The target was an HPt domain-containing protein from Hyphomonadaceae.

Target sequence: MTETFALLDREHLKAMTGGDNDLAVEVIEIFRHQAEIWSRMLDPHAEASQWADAAHTLKGASLGIGAILLASKCEKAEKAGRSETPPSVTAAAVMISDIKDALGETLEEVAQVLYEFTSSPPRRAS

Starting minibinder sequence: SSALEEDEARERELKRELRAAIRRNAHLIGMLEEMLKHPEEIDEEALKRIIREIGDTNEEIIELIIELREVFRRIARMRAA

A model of the two together, with the target as the first chain:
């Protein structure tokens, strides 16, 4: 079963705060802040429990903003890191690289969405 | 009219709860950042606890967002009727 997911669910982002753009920006910014920390803690040379915990927490942050592909990559790594026989450092590095690649693409799209939310709100508001 | 007013009140409550969860999340992240500046003094159990608390708050945020979307959808439909 192939789990192909969209990089970012833009309908979710538009709907998630009922059109309150300031609140939506707050949700997106906490994701970006968290993502920086979890990316640093996603170290394949660390204990599997540590990078699995980081993957789990990044998964949750990703779901909050509708970053479905990133969440799926995080889930795969989390499950592998929590298994009875955790992966080798080489296998962990591949999964972590997949997470970091998806994160980079997600952050580019998030930056575009933030730009849209902050650069053109006012003329229709009245 | 009464159903619309109830949903509008729920929407305001959910927005307040979401903002509070975001602020708590940011505080926990700040505490983690400060802890990581002193890696030689990290209490491993405190680190695991704070990571779990951030994860729990992320789940709370997801649940609030899902419910807020449902309430907003109902309000929009009632106002269009």
């Amino acid at each position: 079963m192939t789990e192909t997911f969209a990089l970012l669910d833009r309908e979710h982002l538009k709907a998630m705060t009922g059109g309150d753009n300031d609140l939506a920006v707050e949700v997106i910014e906490i994701f970006r802040h968290q993502a920086e920390i979890w990316s640093r803690m996603l170290d394949p040379h660390a204990e599997a429990s540590q990078w699995a915990d980081a993957a789990h927490t990044l998964k949750g942050a990703s779901l909050g903003i509708g970053a479905i592909l990133l969440a799926s990559k995080c889930e795969k790594a989390e499950k592998a890191g929590r298994s009875e026989t955790p992966p080798s450092v080489t296998a962990a590095a591949v999964m972590i690289s997949d997470i970091k690649d998806a994160l980079g693409e997600t952050l580019e799209e998030v930056a575009q969405v933030l730009y849209e939310f902050t650069s053109s709100p006012p003329r229709r508001a009245s | 009219s009464s159903a619309l007013e109830e949903d509008e009140a729920r929407e305001r409550e959910l927005k307040r709860e979401l903002r509070a969860a975001i602020r708590r999340n940011a505080h926990l992240i700040g505490m983690l950042e400060e802890m990581l500046k002193h890696p030689e003094e990290i209490d491993e159990e405190a680190l695991k606890r704070i990571i779990r608390e951030i994860g729990d708050t992320n789940e709370e945020i997801i649940e609030l967002i899902i419910e807020l979307r449902e309430v907003f959808r109902r309000i929009a439909r009632m106002r269009a009727a």

All structures and binding effects described here were computed and would need experimental confirmation.

## Mutant 1

The starting sequence served as the first working design. Its Glu33 hydrogen-bonded to target His33, and its Asn58 to target Gln34 and the Thr57 backbone. Glu33 to Asp with Asn58 to Tyr was classified, by prediction, as strongly affinity-reducing. Asp33 traded target His33 for a salt bridge with Arg40, while Tyr58 kept the Gln34 bond but lost the backbone bond. Either loss may have mattered.

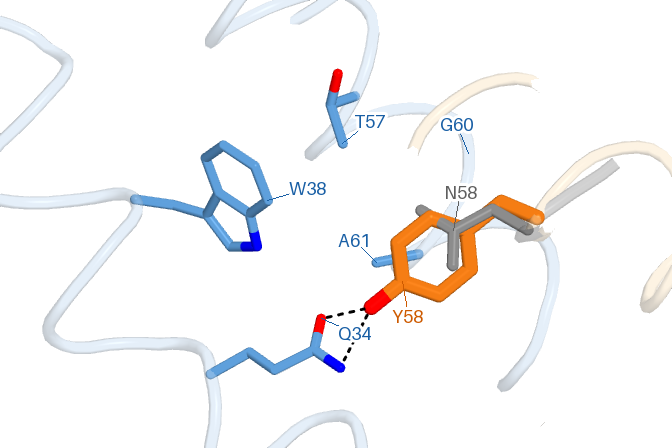
Asn58 to Tyr (old side chain gray, new orange) beside target Gln34, Thr57 and Gly60 (blue). Throughout, dashed lines are the polar contacts of just the one model drawn; the text goes by what most predictions agree on, which may be fewer bonds.

## Mutant 2

Ala26 to Tyr and Gly55 to Leu enlarged residues that grazed target Ile30 and Thr57, respectively, while Asn58 to Tyr again replaced the hydrogen-bonding amide. In this variant, the predicted interaction was greatly weakened. No reliable bound arrangement emerged, perhaps because the added bulk held the helices away from the target.

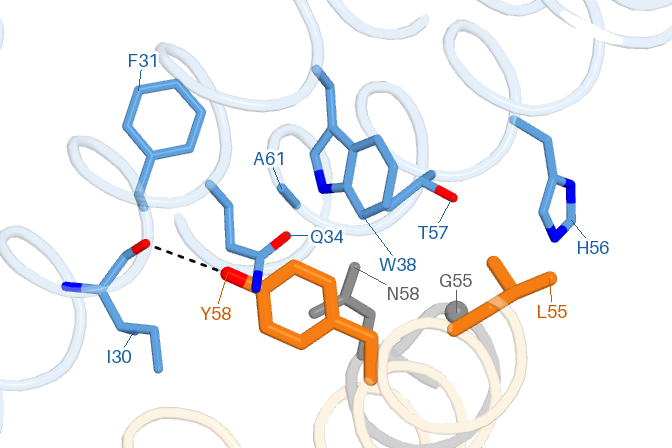
Asn58 to Tyr and Gly55 to Leu near target Gln34, Trp38 and Thr57.

## Mutant 3

Lys15 to Gln, tested with Asn58 to Phe, replaced a lysine that paired with target Asp20 and lay against Leu23. The combination was computed to be highly unfavorable for binding. The binder shifted, Gln15 made no lasting contact, and Phe58 settled against target Ile30 and Phe31. Hydrophobic packing apparently could not repay the lost polar bonds.

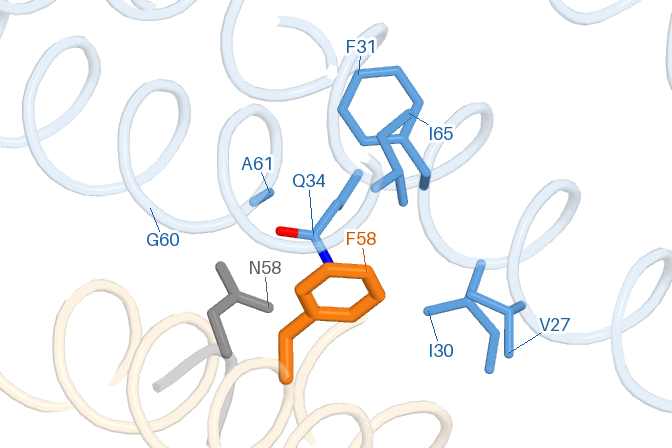
Asn58 to Phe among target Ile30, Phe31, Gln34 and Ala61.

## Mutant 4

Lys15 to Arg kept a positive charge opposite target Asp20, and Leu32 to Arg put one where leucine had touched target Ile37 and Trp38. Given these edits, predicted binding dropped steeply, and the binder could not be placed with confidence. Burying a charge against nonpolar residues is costly, making Arg32 the likelier cause.

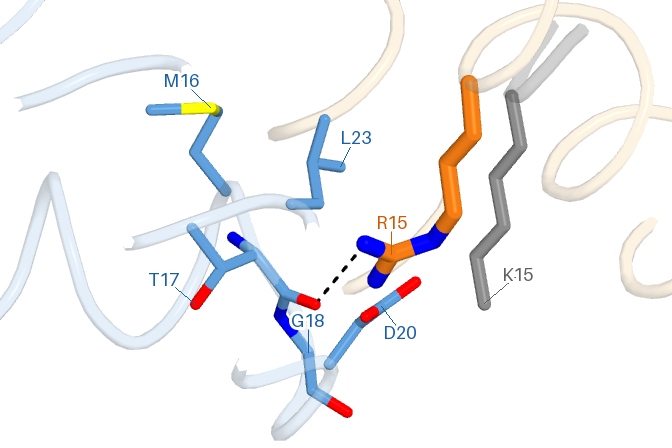
Lys15 to Arg near target Asp20 and Leu23.

## Mutant 5

Leu18 to Gln and Ile62 to Ala altered residues resting on target Leu23 and on Gly60 and Leu63, respectively. The mutant was expected to bind far less avidly than the working design. Gln18 still reached Leu23, but Ala62 lost contact, and binder Arg69 let go of target His12 and Met16. Reduced hydrophobic packing at either edited site could have been responsible.

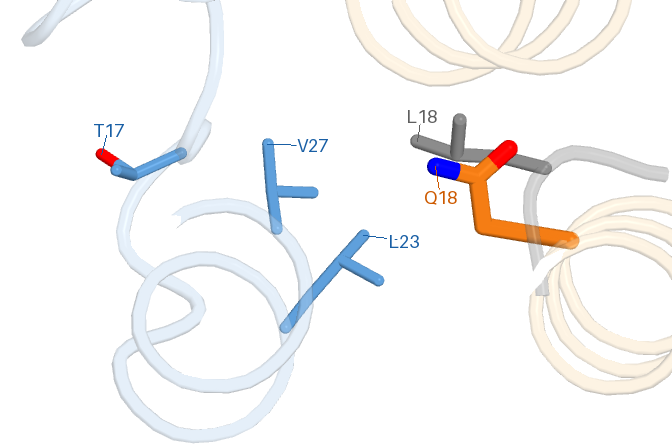
Leu18 to Gln near target Thr17, Leu23 and Val27.

## Mutant 6

Ile29 to Asn made polar a residue nestled among target Ile30, His33, Gln34 and Ile37, while Asn58 to Val removed the amide bonded to target Gln34 and Thr57. Judged against the working design, the pair conferred much diminished predicted binding. Asn29 bonded to Gln34 but left Ile30, and Val58 merely leaned on target Thr57 and Gly60. A hydrogen bond from a new position seemed a poor substitute for the original arrangement.

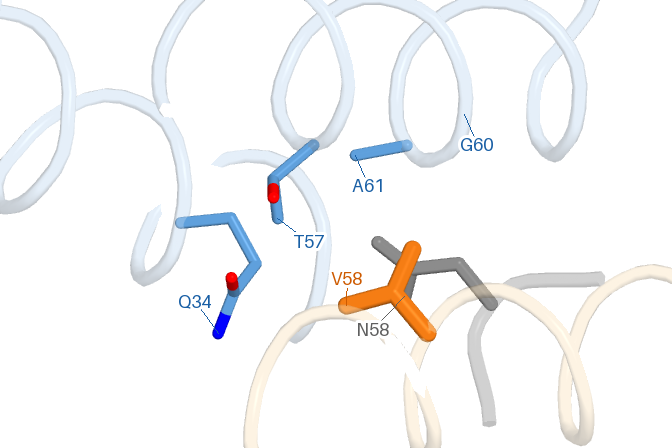
Asn58 to Val beside target Gln34, Thr57 and Gly60.

## Mutant 7

Asn58 to Leu exchanged the amide for a similarly sized hydrocarbon, and Leu68 to Glu charged a position that brushed target Met16 and Thr17. The computed classification was strongly affinity-reducing. No dependable complex was available to inspect, but leucine's inability to form side-chain hydrogen bonds was a plausible contributor.

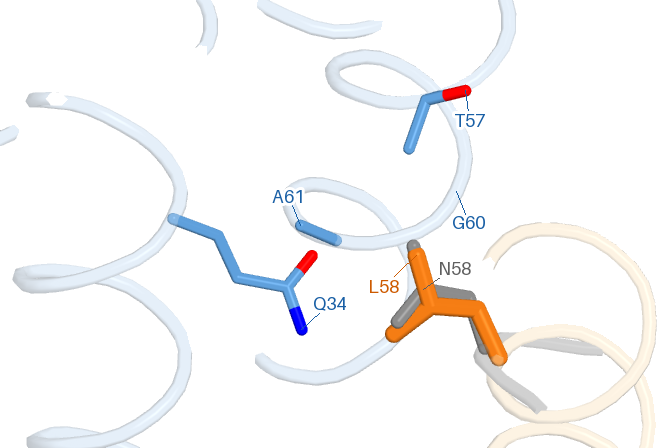
Asn58 to Leu beside target Gln34, Thr57 and Ala61.

## Mutant 8

Lys15 to His and Asn58 to Phe revisited the partners of target Asp20 and Gln34, and Ile22 to Glu replaced a side chain lying on target Glu26 and Val27. In this variant, the modelled interaction was severely weakened. The binder moved, His15 disengaged, and Phe58 again met target Phe31. Glu22 sat near target Glu26, probably adding repulsion to the loss of polar bonds.

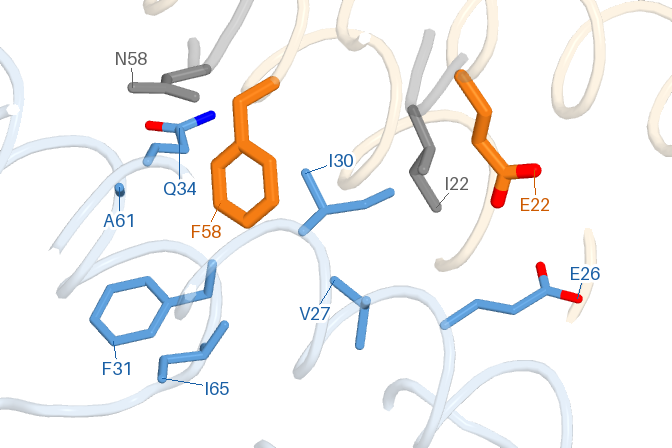
Asn58 to Phe and Ile22 to Glu with target Glu26, Ile30, Phe31 and Gln34.

## Mutant 9

Ile29 to Leu reshaped the residue between target Ile30 and Ile37, and Arg69 to Lys shortened one that bonded to target His12 and touched Ala15 and Met16. The pair was predicted to be favorable for binding, and both edits entered the working design.

Leu29 kept the same neighbors and Lys69 kept the His12 bond, while binder Asn25 lost its bond to target Gln34. The contacts did not explain the gain, and neither edit could be credited alone.

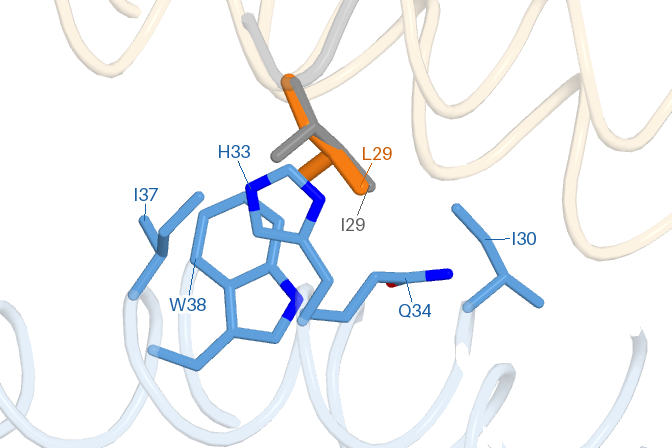
Ile29 to Leu among target Ile30, His33, Gln34 and Ile37.

## Mutant 10

Leu29 to Gly removed the newly installed side chain, and Ile51 to Leu altered one touching target Trp38, Met41 and Asp53. With these edits, computed binding fell sharply, leaving no trustworthy bound structure. Glycine offers little packing surface and destabilizes helices, so it was the stronger suspect.

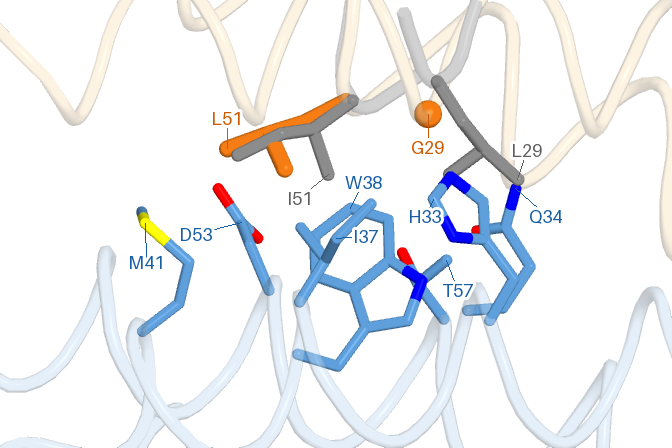
Ile51 to Leu and Leu29 to Gly near target Ile37, Trp38 and Met41.

## Mutant 11

Asn25 to Tyr enlarged a neighbor of target Ile30, and Phe72 to Leu removed a ring spanning target Met16, Thr17 and Gly18. The mutant was predicted to bind much less avidly than the working design. Leu72 touched only Gly18. Tyr25 gained a hydrogen bond to target Gln34 as binder Asn58 lost its own, suggesting competition for that partner.

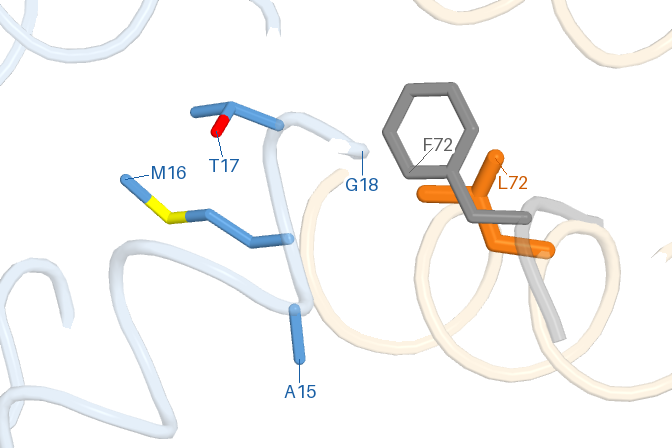
Phe72 to Leu near target Met16, Thr17 and Gly18.

## Mutant 12

Arg19 to Trp replaced the salt-bridge partner of target Asp20 and Glu26, and Lys69 to Thr replaced the hydrogen-bond partner of target His12. Relative to the working design, they conferred greatly diminished modelled binding. The binder's placement was uncertain, but tryptophan could not supply the charge, and threonine probably lacked the reach.

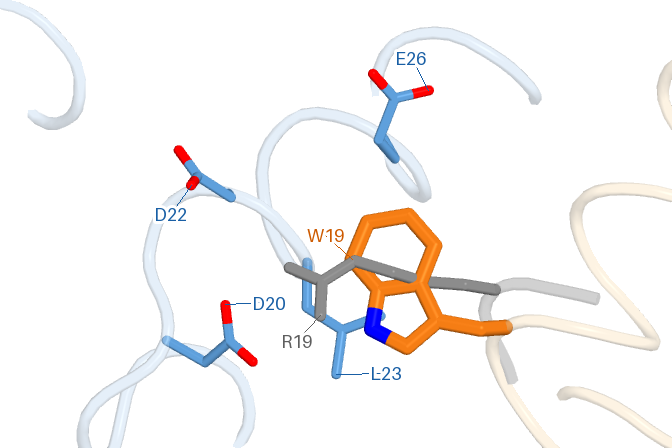
Arg19 to Trp near target Asp20, Leu23 and Glu26.

## Mutant 13

The edits were Leu32 to Val, Leu47 to Val and Ile62 to Tyr. On the target, Leu32 had touched Ile37 and Trp38, Leu47 had touched Met41, and Ile62 had touched Gly60 and Leu63. The mutant was classified as roughly affinity-neutral in prediction and was not retained. Both valines largely withdrew, while Tyr62 stayed on Leu63. Binder Leu29 now reached Trp38, possibly compensating.

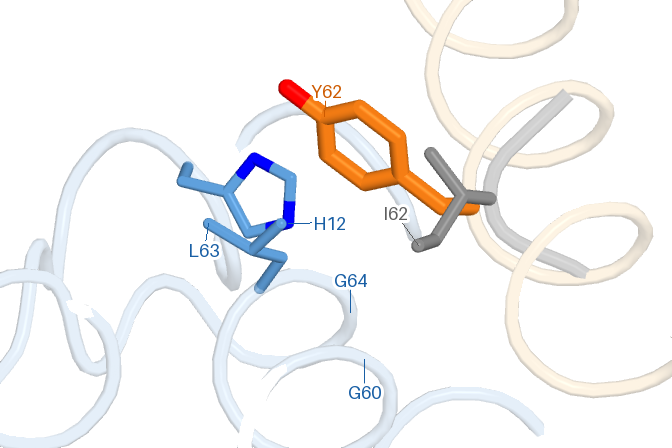
Ile62 to Tyr beside target His12, Gly60 and Leu63.

## Mutant 14

Lys48 to Asn changed a residue that skimmed target Asp53, and Phe72 to Val again removed the ring over target Met16 through Gly18. The predicted interaction was essentially preserved, and the working design stood. Asn48 made no stable contact, and Val72 kept only Gly18. This tolerance of a smaller residue 72 pointed toward Tyr25 as the problem in mutant 11.

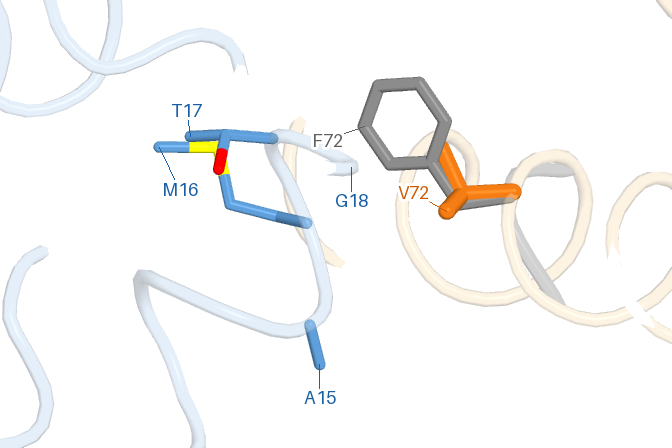
Phe72 to Val near target Met16, Thr17 and Gly18.

## Mutant 15

Glu11 to Leu, Gly55 to Ala and Leu68 to Ile were combined. Glu11 had no lasting target contact, Gly55 only grazed target Thr57, and Leu68 brushed target Met16 and Leu23. The set was computed to be favorable for binding and was carried into the working design.

Leu11 remained off the target, but Ala55 now rested on Thr57, and Ile68 took over target Thr17 from binder Phe72. Filling small gaps may have helped, as may alanine's greater helix propensity, although no edit was tested alone.

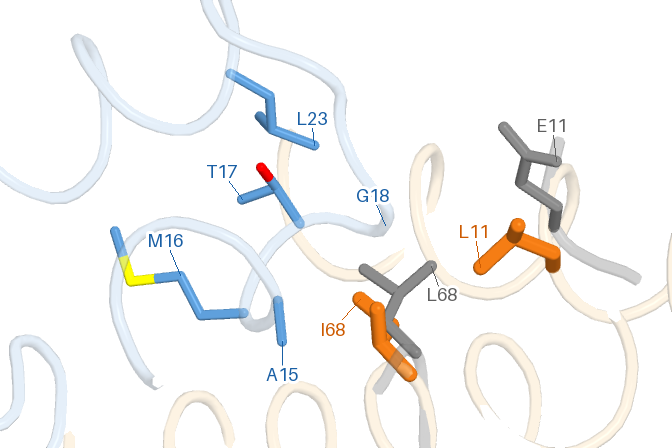
Leu68 to Ile and Glu11 to Leu with target Met16, Thr17 and Leu23.

## Mutant 16

Glu45 to Ala changed a residue without a steady target partner, and Ile62 to Val trimmed one lying on target Gly60. Predicted binding stayed about level, and neither edit was kept. Val62 touched target Leu63 instead, apparently an even exchange.

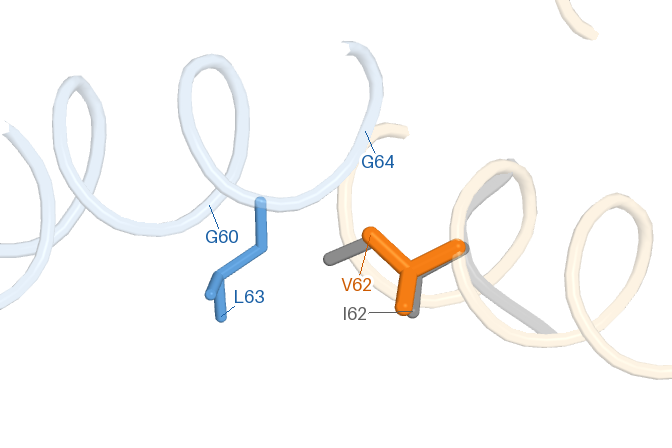
Ile62 to Val beside target Gly60, Leu63 and Gly64.

## Mutant 17

Ile62 to Val was next paired with Phe72 to Tyr, which added a hydroxyl to the ring on target Gly18. The mutant was expected to bind about as avidly as the working design, which stayed unchanged. Val62 again met target Leu63, and Tyr72 added target Ala15, seemingly to little effect.

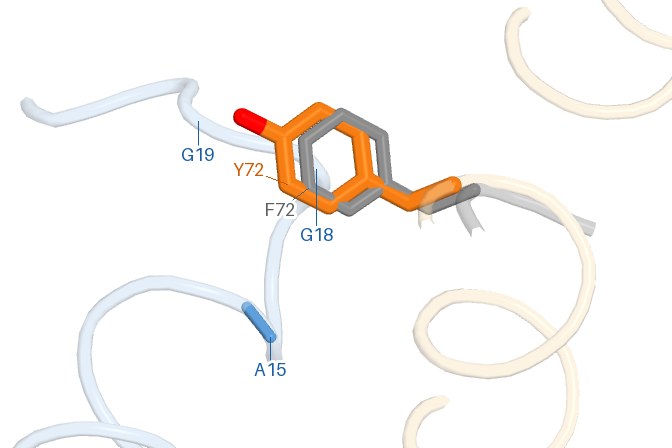
Phe72 to Tyr near target Ala15, Gly18 and Gly19.

## Mutant 18

Ser2 to Pro, at the binder's non-contacting amino end, joined Ile62 to Val and Phe72 to Tyr. Judged against the working design, the edits conferred no appreciable change in predicted binding and were set aside. Val62 and Tyr72 repeated their contacts, and Pro2 made none. Proline was probably tolerated because it lay at the start of a helix.

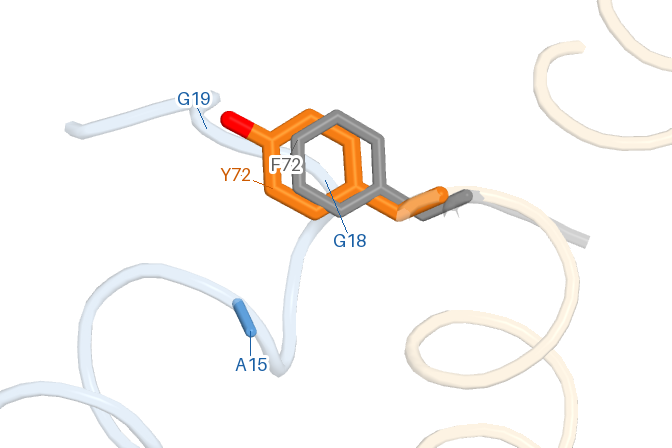
Phe72 to Tyr in this mutant, with target Ala15, Gly18 and Gly19.

## Mutant 19

Ile22 to Met lengthened the residue on target Glu26 and Val27, and Glu33 to Leu replaced the hydrogen-bond partner of target His33. The predicted classification was affinity-reducing, though less severely than in earlier losses. Met22 reached target Ile30 as binder Asn25 and Leu29 lost it, and Leu33 retained only target Ile37. Either the displaced packing or the missing bond could have contributed.

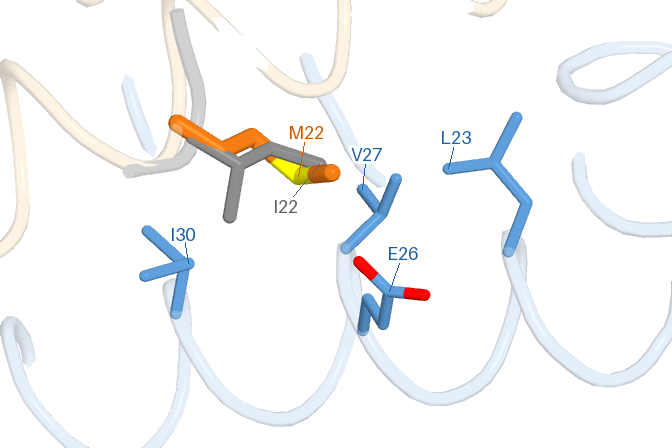
Ile22 to Met among target Leu23, Glu26, Val27 and Ile30.

## The resulting design

The best design by prediction was mutant 15, which carried Glu11 to Leu, Ile29 to Leu, Gly55 to Ala, Leu68 to Ile and Arg69 to Lys.

Final sequence: SSALEEDEARLRELKRELRAAIRRNAHLLGMLEEMLKHPEEIDEEALKRIIREIADTNEEIIELIIEIKEVFRRIARMRAA

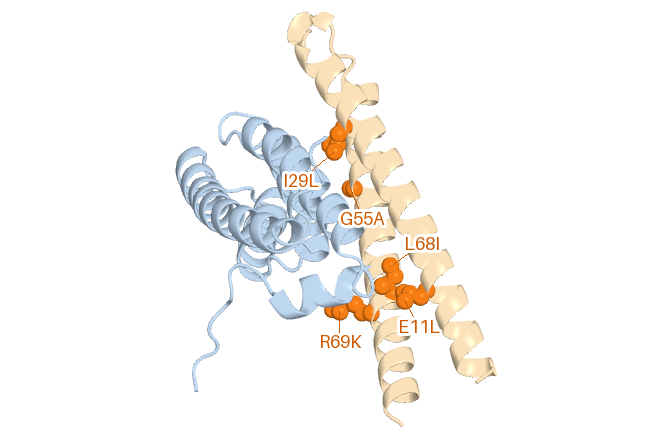
The final complex, with the target pale blue, the binder pale orange and side chains differing from the start as orange spheres.

The predictions favored aliphatic binder residues at 18, 22, 29, 32, 51 and 54, covering the target's helical surface from Leu23 to Met41. Around these, they favored specific polar partners: positive residues at 15 and 19 facing the acidic patch of target Asp20 and Glu26, glutamate at 33 for target His33, and a long hydrogen-bond donor at 69 for target His12. Binder Asn58 bridged target Gln34 and the Thr57 backbone, and every mutant replacing it had far weaker predicted binding, although each also carried other edits.

The predicted gains came with modest changes at the interface, including alanine at 55 and isoleucine at 68, while binder positions 62 and 72 accepted either valine or tyrosine. With the caution that edits were always tested in groups, the predictions argued against losing the salt bridges or the Asn58 amide, placing an acid beside target Glu26, crowding binder positions 25, 26 and 55, and putting glycine, polar or charged residues into the hydrophobic center.